# A Nanobody on a Gamma-Glutamylcyclotransferase: Side Chains at a Mixed Surface

The target is a gamma-glutamylcyclotransferase from Alphaproteobacteria, possibly one domain of a longer protein. The binder is a nanobody.

Target sequence: MTSDVDPERVILLFSYGTLQDPAVQLACFGRLLTGEPDTVAGYRRGTITIVEAGAPDPATYPILDASDDANDRVAGVVLTLDQAGLARADDYEGPEYRRVRVRTQSGRDAWVYIRA
Starting binder sequence: QVQLQESGGGLVQPGGSLRLSCAASGDISRFLGMGWYRQSPGKQRELVATIDSDGETLHVYSVKGRFTISRENAKNAWYLQMNSLKPEDTGVYYCHAFRGPFGRSWGQGTQVTVSS

Predicted structure:
Amino acid sequence: MTSDVDPERVILLFSYGTLQDPAVQLACFGRLLTGEPDTVAGYRRGTITIVEAGAPDPATYPILDASDDANDRVAGVVLTLDQAGLARADDYEGPEYRRVRVRTQSGRDAWVYIRA
Amino acid sequence: QVQLQESGGGLVQPGGSLRLSCAASGDISRFLGMGWYRQSPGKQRELVATIDSDGETLHVYSVKGRFTISRENAKNAWYLQMNSLKPEDTGVYYCHAFRGPFGRSWGQGTQVTVSS
């Protein structure tokens, strides 16, 4: 019987938004996460407008788009997760985002949430 | 958008106590997390304490054992009990809540002054 699951597998997530907030980390993961500053090239910070139920006006939030300019940079933090943590991050970010793999400027292979 | 209003700030001598309240204009059972931040003169706003939807709490090291966050869903409110106050606790205290990467709310702040 071979194991299909590696519970010790390290997952890296590049966060440019609210997953960096300790309050969000507690709510999503039940613990604080280790984080390291980093950057990602080839993406640019855009905006998304959200109409919240019960709110009088739409709100605007940051979101990444892929960029044709390889020199575009986005600053953020690489967070260390496990597989369960990645699933919880998916639930938190929701359908406006999708995650893709990137190589950070420091050489880390990480996930990032971008415009869906 | 849910509106948040702090109360309970004031002037107190070192070693004294205050209880801050945050009243929300809507149903707080829908927030993933809620908490308290403070801003001392000349410094950045910092997390003080947070409580999530499961009742798990985090208190920053400088207030651990002295401050206690709690919530009352039926009253759409959460609280910060502040005991053994020190001059370094002086600042403007803000309540904060969130439902995901969107829908974040801040109060206007309440002044806490700890002075001999």

The structures and binding outcomes described here are computed by structure prediction; none has been measured.

Both chains are numbered sequentially. In the starting model, the binder covers a mixed surface. Target residues P22, A23, V24, L26 and A27 form a nonpolar helical patch, met by the binder's CDR2 and by F98 of its CDR3. Nearby, target residues I48, I50, Y61, Y92 and Y97 offer a greasy, aromatic area to the tip of CDR3, where P101 and F102 sit. Acidic target residues D21 and E52 lie at the edge, and both pair with binder arginines: R104 with D21, R99 with E52. Each mutant below is compared with the current lead, the best design so far.

## 1. P101F

In a word, P101F is predicted to be worse, and by a wide margin, so the starting design remains the current lead. P101 sits in the binder's CDR3, where it rests against target residues Y92, E93 and Y97. With phenylalanine there, the model no longer settles on a trustworthy arrangement, so there are no new contacts to compare. Phenylalanine is larger than proline and aromatic, but nothing in the contacts shows why the exchange fails here.

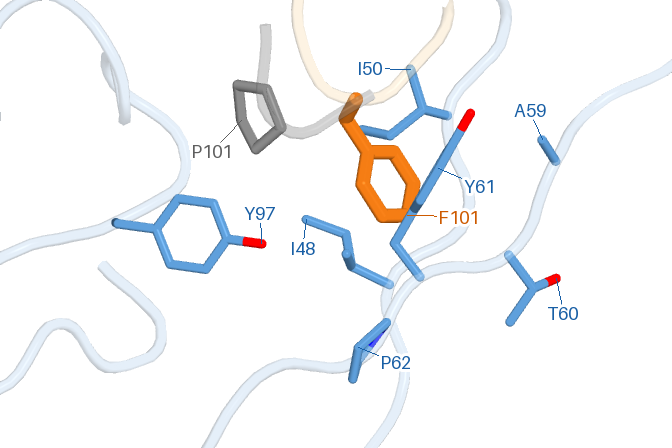
Binder substitution P101F laid onto the earlier design's pose, with the old side chain gray, the new one orange, and target residues I48, I50, A59, T60, Y61, P62 and Y97 blue. Here and below, any dashes link polar atoms that lie close in one sampled model; only those that persist from model to model count as bonds in the text.

## 2. L32S + G100H + R104K

Binding is evaluated computationally for L32S + G100H + R104K, and the combination is predicted to hurt it severely; the lead stays unchanged. In the lead, the binder's L32 (CDR1) lies against the target's Y92, and G100 (CDR3) makes a backbone H-bond to that same tyrosine. R104 (CDR3) touches the target's T18 and forms a salt bridge with D21. The mutant yields no reliable pose. Lysine keeps the positive charge of arginine, so charge loss cannot be the reason, and the three substitutions cannot be told apart.

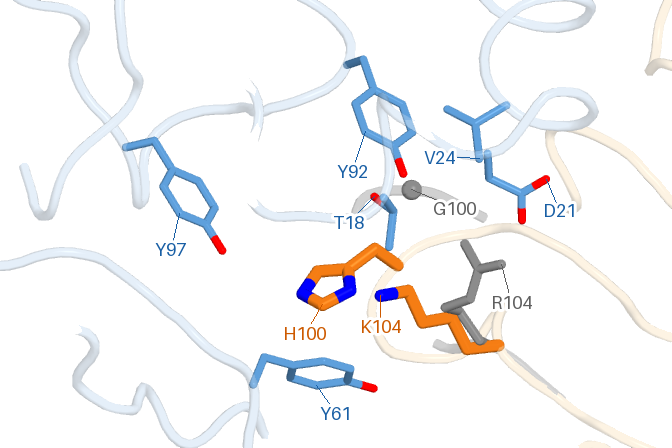
Binder substitutions R104K and G100H laid onto the earlier design's pose, near target residues T18, D21, V24, Y61, Y92 and Y97.

## 3. D52N

Should D52N be adopted, the target is expected to be held more tightly; the substitution is carried forward. Residue 52 lies in the binder's CDR2, facing the target's helical patch. The aspartate touches only A27 of the target. The asparagine touches both L26 and A27, and its side chain also makes an H-bond to the backbone of L26. A likely reason is that the neutral amide suits this largely nonpolar patch better than a negative charge does.

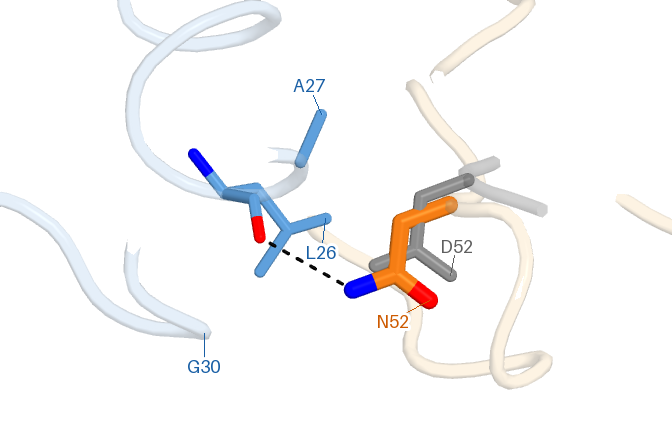
Binder substitution D52N beside target residues L26, A27 and G30.

## 4. F102W

F102W likely makes the nanobody, relative to the current lead, a looser binder according to the prediction, and F102 is kept. This CDR3 residue lies against target residues I48, I50, Y61, E96 and Y97. Tryptophan preserves every one of those contacts and adds an H-bond to E96. The contact list therefore gives no account of the loss. The larger ring system may simply fit less comfortably, but that is only a guess.

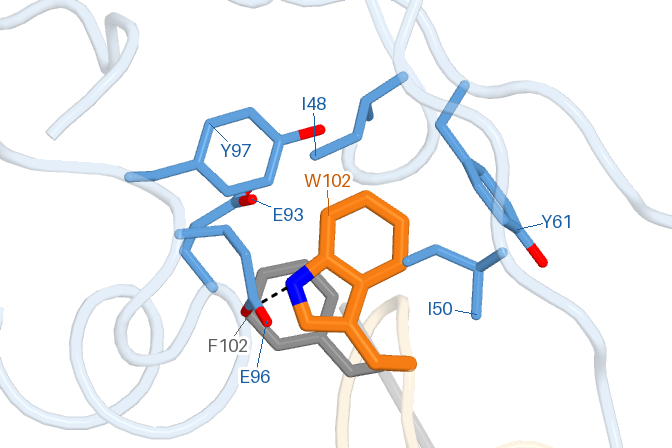
Binder substitution F102W, with the old binder laid onto the new pose, near target residues I48, I50, Y61, E93, E96 and Y97.

## 5. L32S

Engagement of the target by the L32S mutant is predicted to wane, so the lead keeps L32. In CDR1, the binder's leucine rests on the ring of the target's Y92. Serine loses that contact and only grazes A27. The probable cause is the exchange of a greasy side chain for a small polar one, which has little to offer a nonpolar neighbor. This mutant isolates a substitution previously seen only in combination.

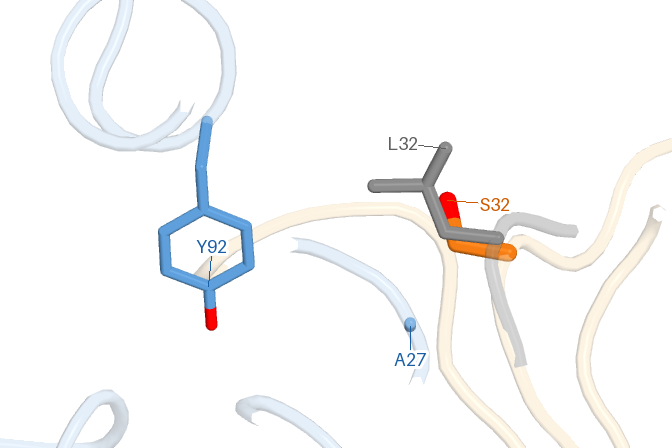
Binder substitution L32S near target residues A27 and Y92.

## 6. P101F, with N52 present

In a word, P101F in this lead is predicted to be better, and by a large margin; it is carried forward. P101 touches the target's Y92 and E93. Phenylalanine reaches I48, I50, Y61, Y92, E93 and Y97, and its backbone H-bonds with that of Y92. Elsewhere, the binder's R104 now lies against the target's E52 and makes a backbone H-bond with A53, while W106 H-bonds to E52. N52 loses its contact with A27, and F102 loses Y61.

An aromatic side chain plausibly suits this greasy, ring-lined pocket. The same substitution fares badly when residue 52 is aspartate, the only difference between the two parent designs, yet the contacts do not reveal how residue 52 would matter.

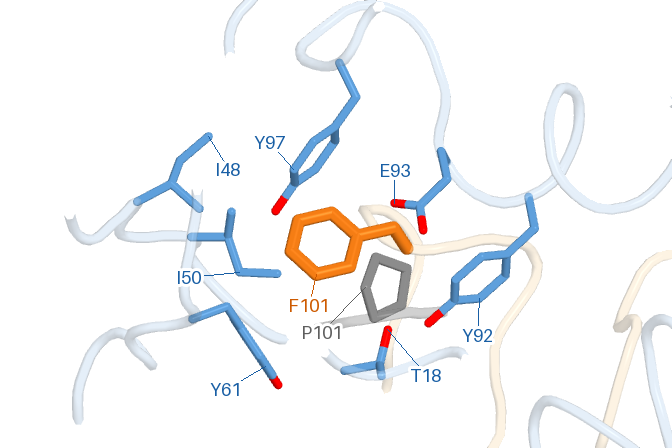
Binder substitution P101F in the N52 design, near target residues T18, I48, I50, Y61, Y92, E93 and Y97.

## 7. R104L

Binding is evaluated computationally for R104L, which is predicted to hurt it greatly; R104 stays. In the current lead, this CDR3 arginine lies along the target's E52, makes a backbone H-bond with A53 and also H-bonds to Y92. With leucine, the model offers no dependable placement. Leucine is similarly long but uncharged and unable to H-bond through its side chain, a poor match for an acidic neighbor, which may be why the substitution fails.

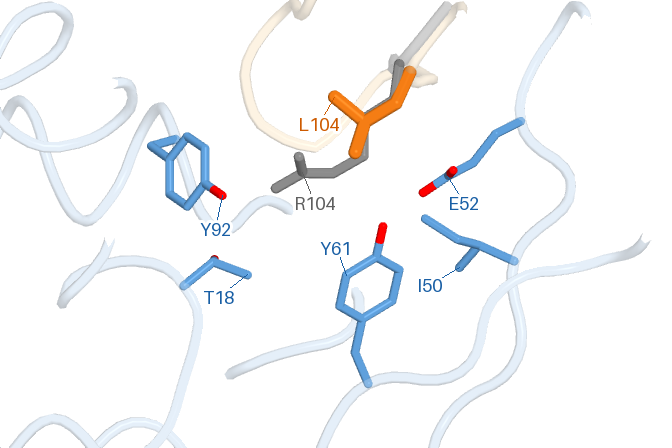
Binder substitution R104L laid onto the earlier design's pose, near target residues T18, I50, E52, Y61 and Y92.

## 8. R104Y

Should R104Y be adopted, the target is expected to be held much more weakly, and the lead again keeps its arginine. The contacts at stake are the same: the target's E52, the backbone of A53, and Y92. Tyrosine brings a ring and a hydroxyl group that can H-bond, yet the predicted complex loses its definition. The missing positive charge beside E52 is a reasonable suspect.

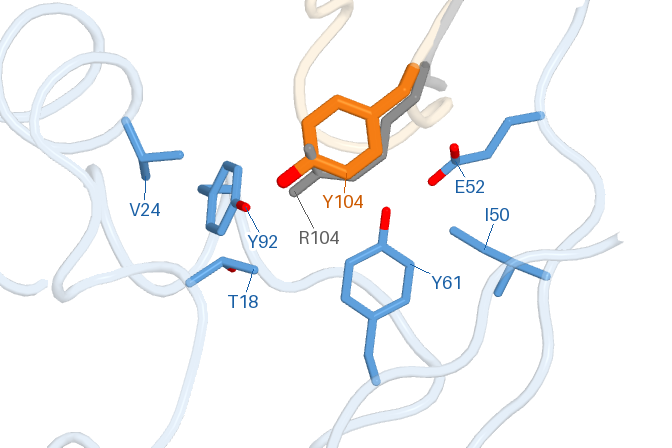
Binder substitution R104Y laid onto the earlier design's pose, near target residues T18, V24, I50, E52, Y61 and Y92.

## 9. R30S + L32I + F102L

R30S + L32I + F102L likely makes the nanobody, relative to the current lead, a tighter binder by prediction, and all three substitutions are carried forward. R30, in CDR1, has no lasting contact with the target, and neither does S30. The binder's L32 only brushes the target's A27 and Y92, whereas I32 settles against A27. In CDR3, F102 touches I48, I50, E96 and Y97; L102 keeps I50 and E96, gives up the other two and gains P95. The contacts do not clearly explain the improvement, and no mutant separates the three contributions.

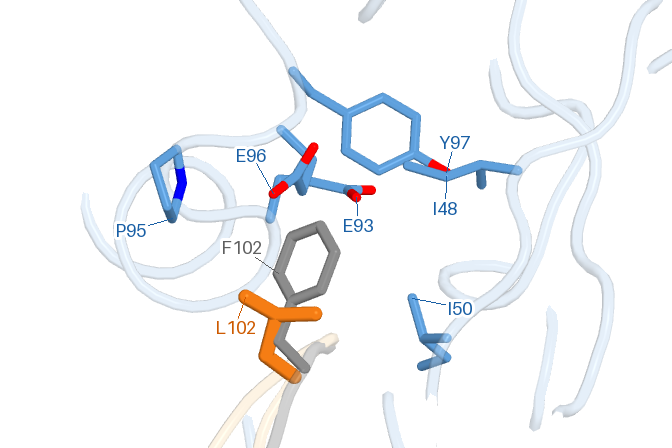
Binder substitution F102L near target residues I48, I50, E93, P95, E96 and Y97.

## 10. T50L

Engagement of the target by the T50L mutant is predicted to persist essentially unchanged, so the lead keeps T50. This CDR2 residue sits over the target's helical patch, touching A23. Leucine touches A23 and L26, and the binder's L47 gains A23. Against that, F98 loses A23 and R104 loses Y61. The added nonpolar contact is perhaps offset by these losses.

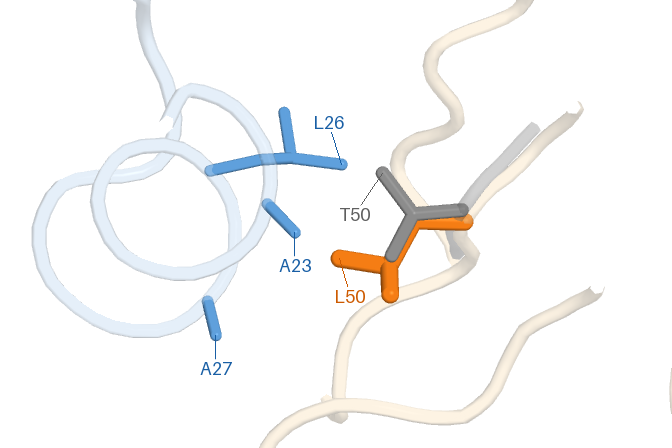
Binder substitution T50L near target residues A23, L26 and A27.

## 11. T50M + N52I + R104F

In a word, T50M + N52I + R104F is predicted to be worse, drastically so, and the lead does not change. T50 touches the target's A23. N52 rests on L26 and its side chain H-bonds to that residue's backbone. R104 contacts E52 and Y61, shares a backbone H-bond with A53 and H-bonds to Y92. The triple mutant gives no credible pose. Isoleucine cannot make the asparagine's side-chain H-bond, and phenylalanine lacks arginine's charge, but the blame cannot be divided.

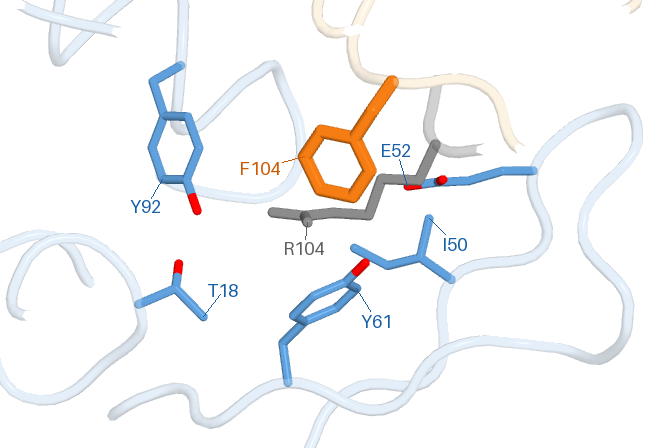
Binder substitution R104F near target residues T18, I50, E52, Y61 and Y92.

## 12. I51F + F98S + G100L

Binding is evaluated computationally for I51F + F98S + G100L, which together are predicted to hurt it badly; none is kept. I51, in CDR2, makes slight contact with the target's L26, and G100, in CDR3, makes equally slight contact with Y92. F98 does more, covering A23, V24, A27 and Y92. The model cannot place the mutant with confidence. Serine's small polar side chain would be a poor replacement for a ring on this nonpolar patch, though the other two changes may also contribute.

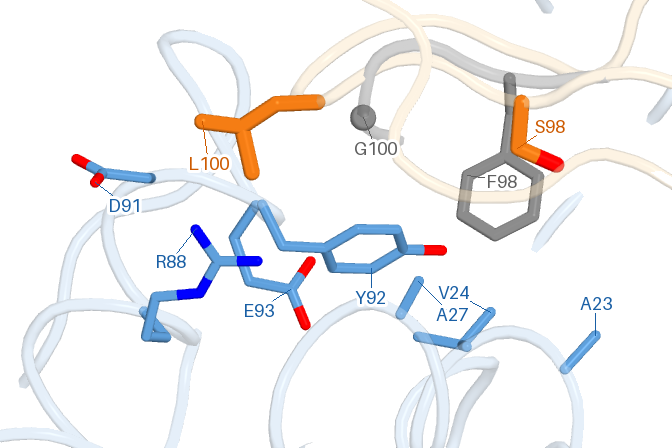
Binder substitutions F98S and G100L laid onto the earlier design's pose, near target residues A23, V24, A27, R88, D91, Y92 and E93.

## 13. N52Y

Should N52Y be adopted, the target is expected to be held far more weakly; N52 remains. In the lead, asparagine touches the target's L26 and H-bonds through its side chain to the L26 backbone. With tyrosine, no convincing complex emerges. Tyrosine is polar too, so its much greater bulk is the likelier problem.

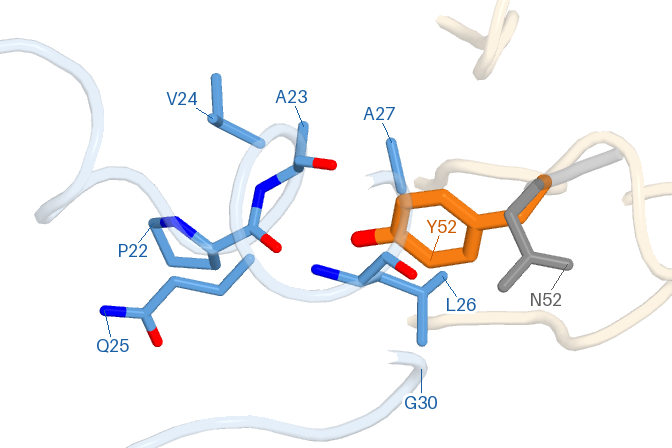
Binder substitution N52Y laid onto the earlier design's pose, near target residues P22, A23, V24, Q25, L26, A27 and G30.

## 14. N52V + T57V + L58H

N52V + T57V + L58H likely makes the nanobody, relative to the current lead, a much looser binder by prediction, and the lead stands. All three positions are in CDR2. V52 touches the target's L26 and A27 but loses the H-bond to the L26 backbone. T57's faint contact with L26 disappears. L58 touches the target's P22 and L32; H58 touches L26 instead.

The pose also shifts. The binder's Y37 gains an H-bond to D21, and L47 gains P22 and A23, while F98 loses Y92, F101 loses I48 and L102 loses P95. Valine's inability to replace the asparagine H-bond may matter, but the effects remain entangled.

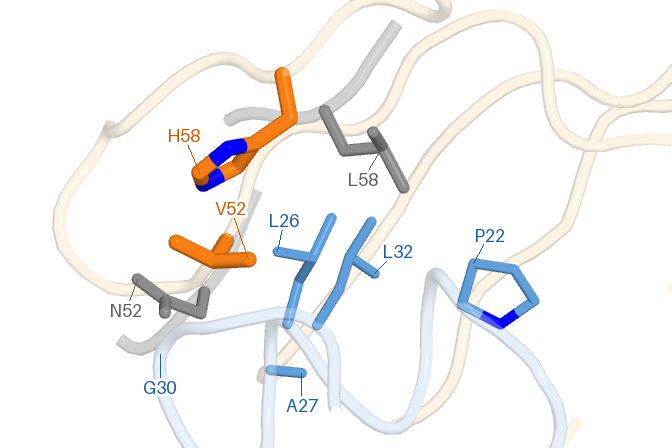
Binder substitutions N52V and L58H near target residues P22, L26, A27, G30 and L32.

## 15. R104E

Engagement of the target by the R104E mutant is predicted to wane sharply, and R104 is retained. The arginine lies against the target's E52 and Y61, shares a backbone H-bond with A53 and H-bonds to Y92. Glutamate leaves the model without a secure pose. It reverses the charge, and two negative groups close together would probably repel.

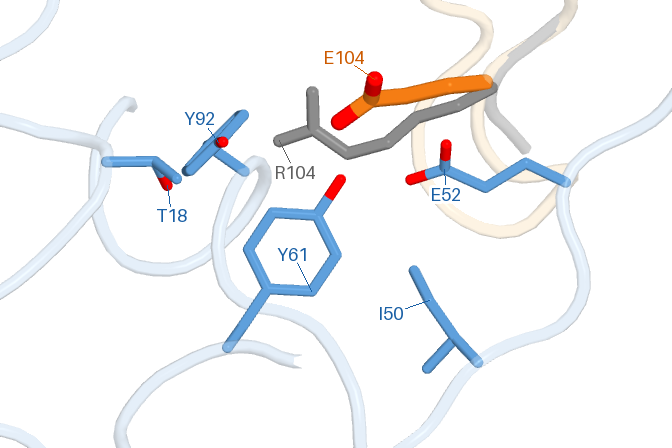
Binder substitution R104E laid onto the earlier design's pose, near target residues T18, I50, E52, Y61 and Y92.

## 16. L58E + G100Y + L102Y

In a word, L58E + G100Y + L102Y is predicted to be worse, by a wide margin, and the lead is unchanged. L58 touches the target's P22 and L32, G100 lightly meets Y92, and L102 touches I50, P95 and E96. The model finds no arrangement it can support for the mutant. A charged glutamate is a doubtful partner for proline and leucine, but no single substitution can be held responsible.

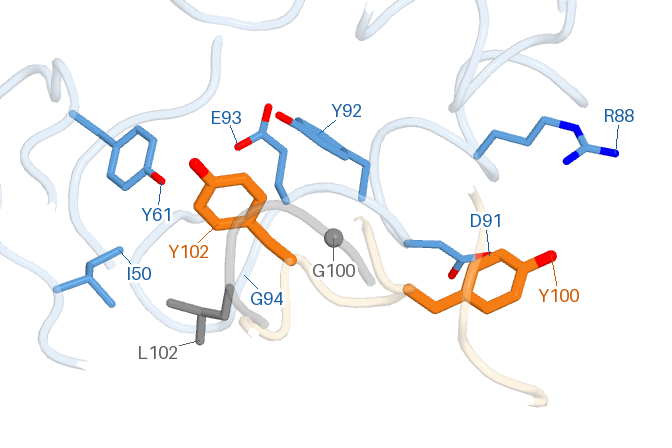
Binder substitutions L102Y and G100Y near target residues I50, Y61, R88, D91, Y92, E93 and G94.

## The final design

The best design overall is the R30S + L32I + F102L mutant, which also carries D52N and P101F. It is predicted to bind far better than the starting nanobody.

Final binder sequence: QVQLQESGGGLVQPGGSLRLSCAASGDISSFIGMGWYRQSPGKQRELVATINSDGETLHVYSVKGRFTISRENAKNAWYLQMNSLKPEDTGVYYCHAFRGFLGRSWGQGTQVTVSS

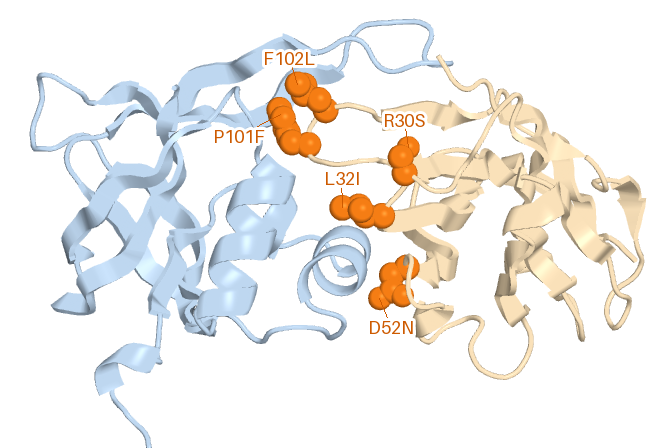
The whole final complex, with the target pale blue, the binder pale orange, and the side chains that differ from the start shown as orange spheres.

## What this target wants from a binder

The predictions favor a binder that matches greasy surface with greasy side chains and keeps a positive charge at the acidic edge. At binder position 101, they favor phenylalanine against the target's I48, I50, Y61, Y92 and Y97, provided the rest of the interface accommodates it: the same residue fails alongside D52.

At position 104, they favor arginine beside the target's E52. Leucine, tyrosine and glutamate each fail alone; lysine and phenylalanine fail only in combinations, so their own effects are unknown. At position 52, the best choice is a compact, neutral side chain that can H-bond to the backbone of the target's L26. Asparagine does this, aspartate ranks lower, and tyrosine is best avoided.

Position 32 appears to want a nonpolar side chain: serine weakens the leucine version, while isoleucine is known only from a successful combination. At 102, leucine succeeds in that same combination, and tryptophan in place of phenylalanine is unfavorable. Position 50 tolerates threonine or leucine about equally.

F98 and L58 cover nonpolar target residues and are sensibly left alone, as is G100, although their replacements were tested only in groups. Above all, the predictions advise against judging a substitution by its contacts alone: F102W keeps every contact, gains one, and still ranks lower.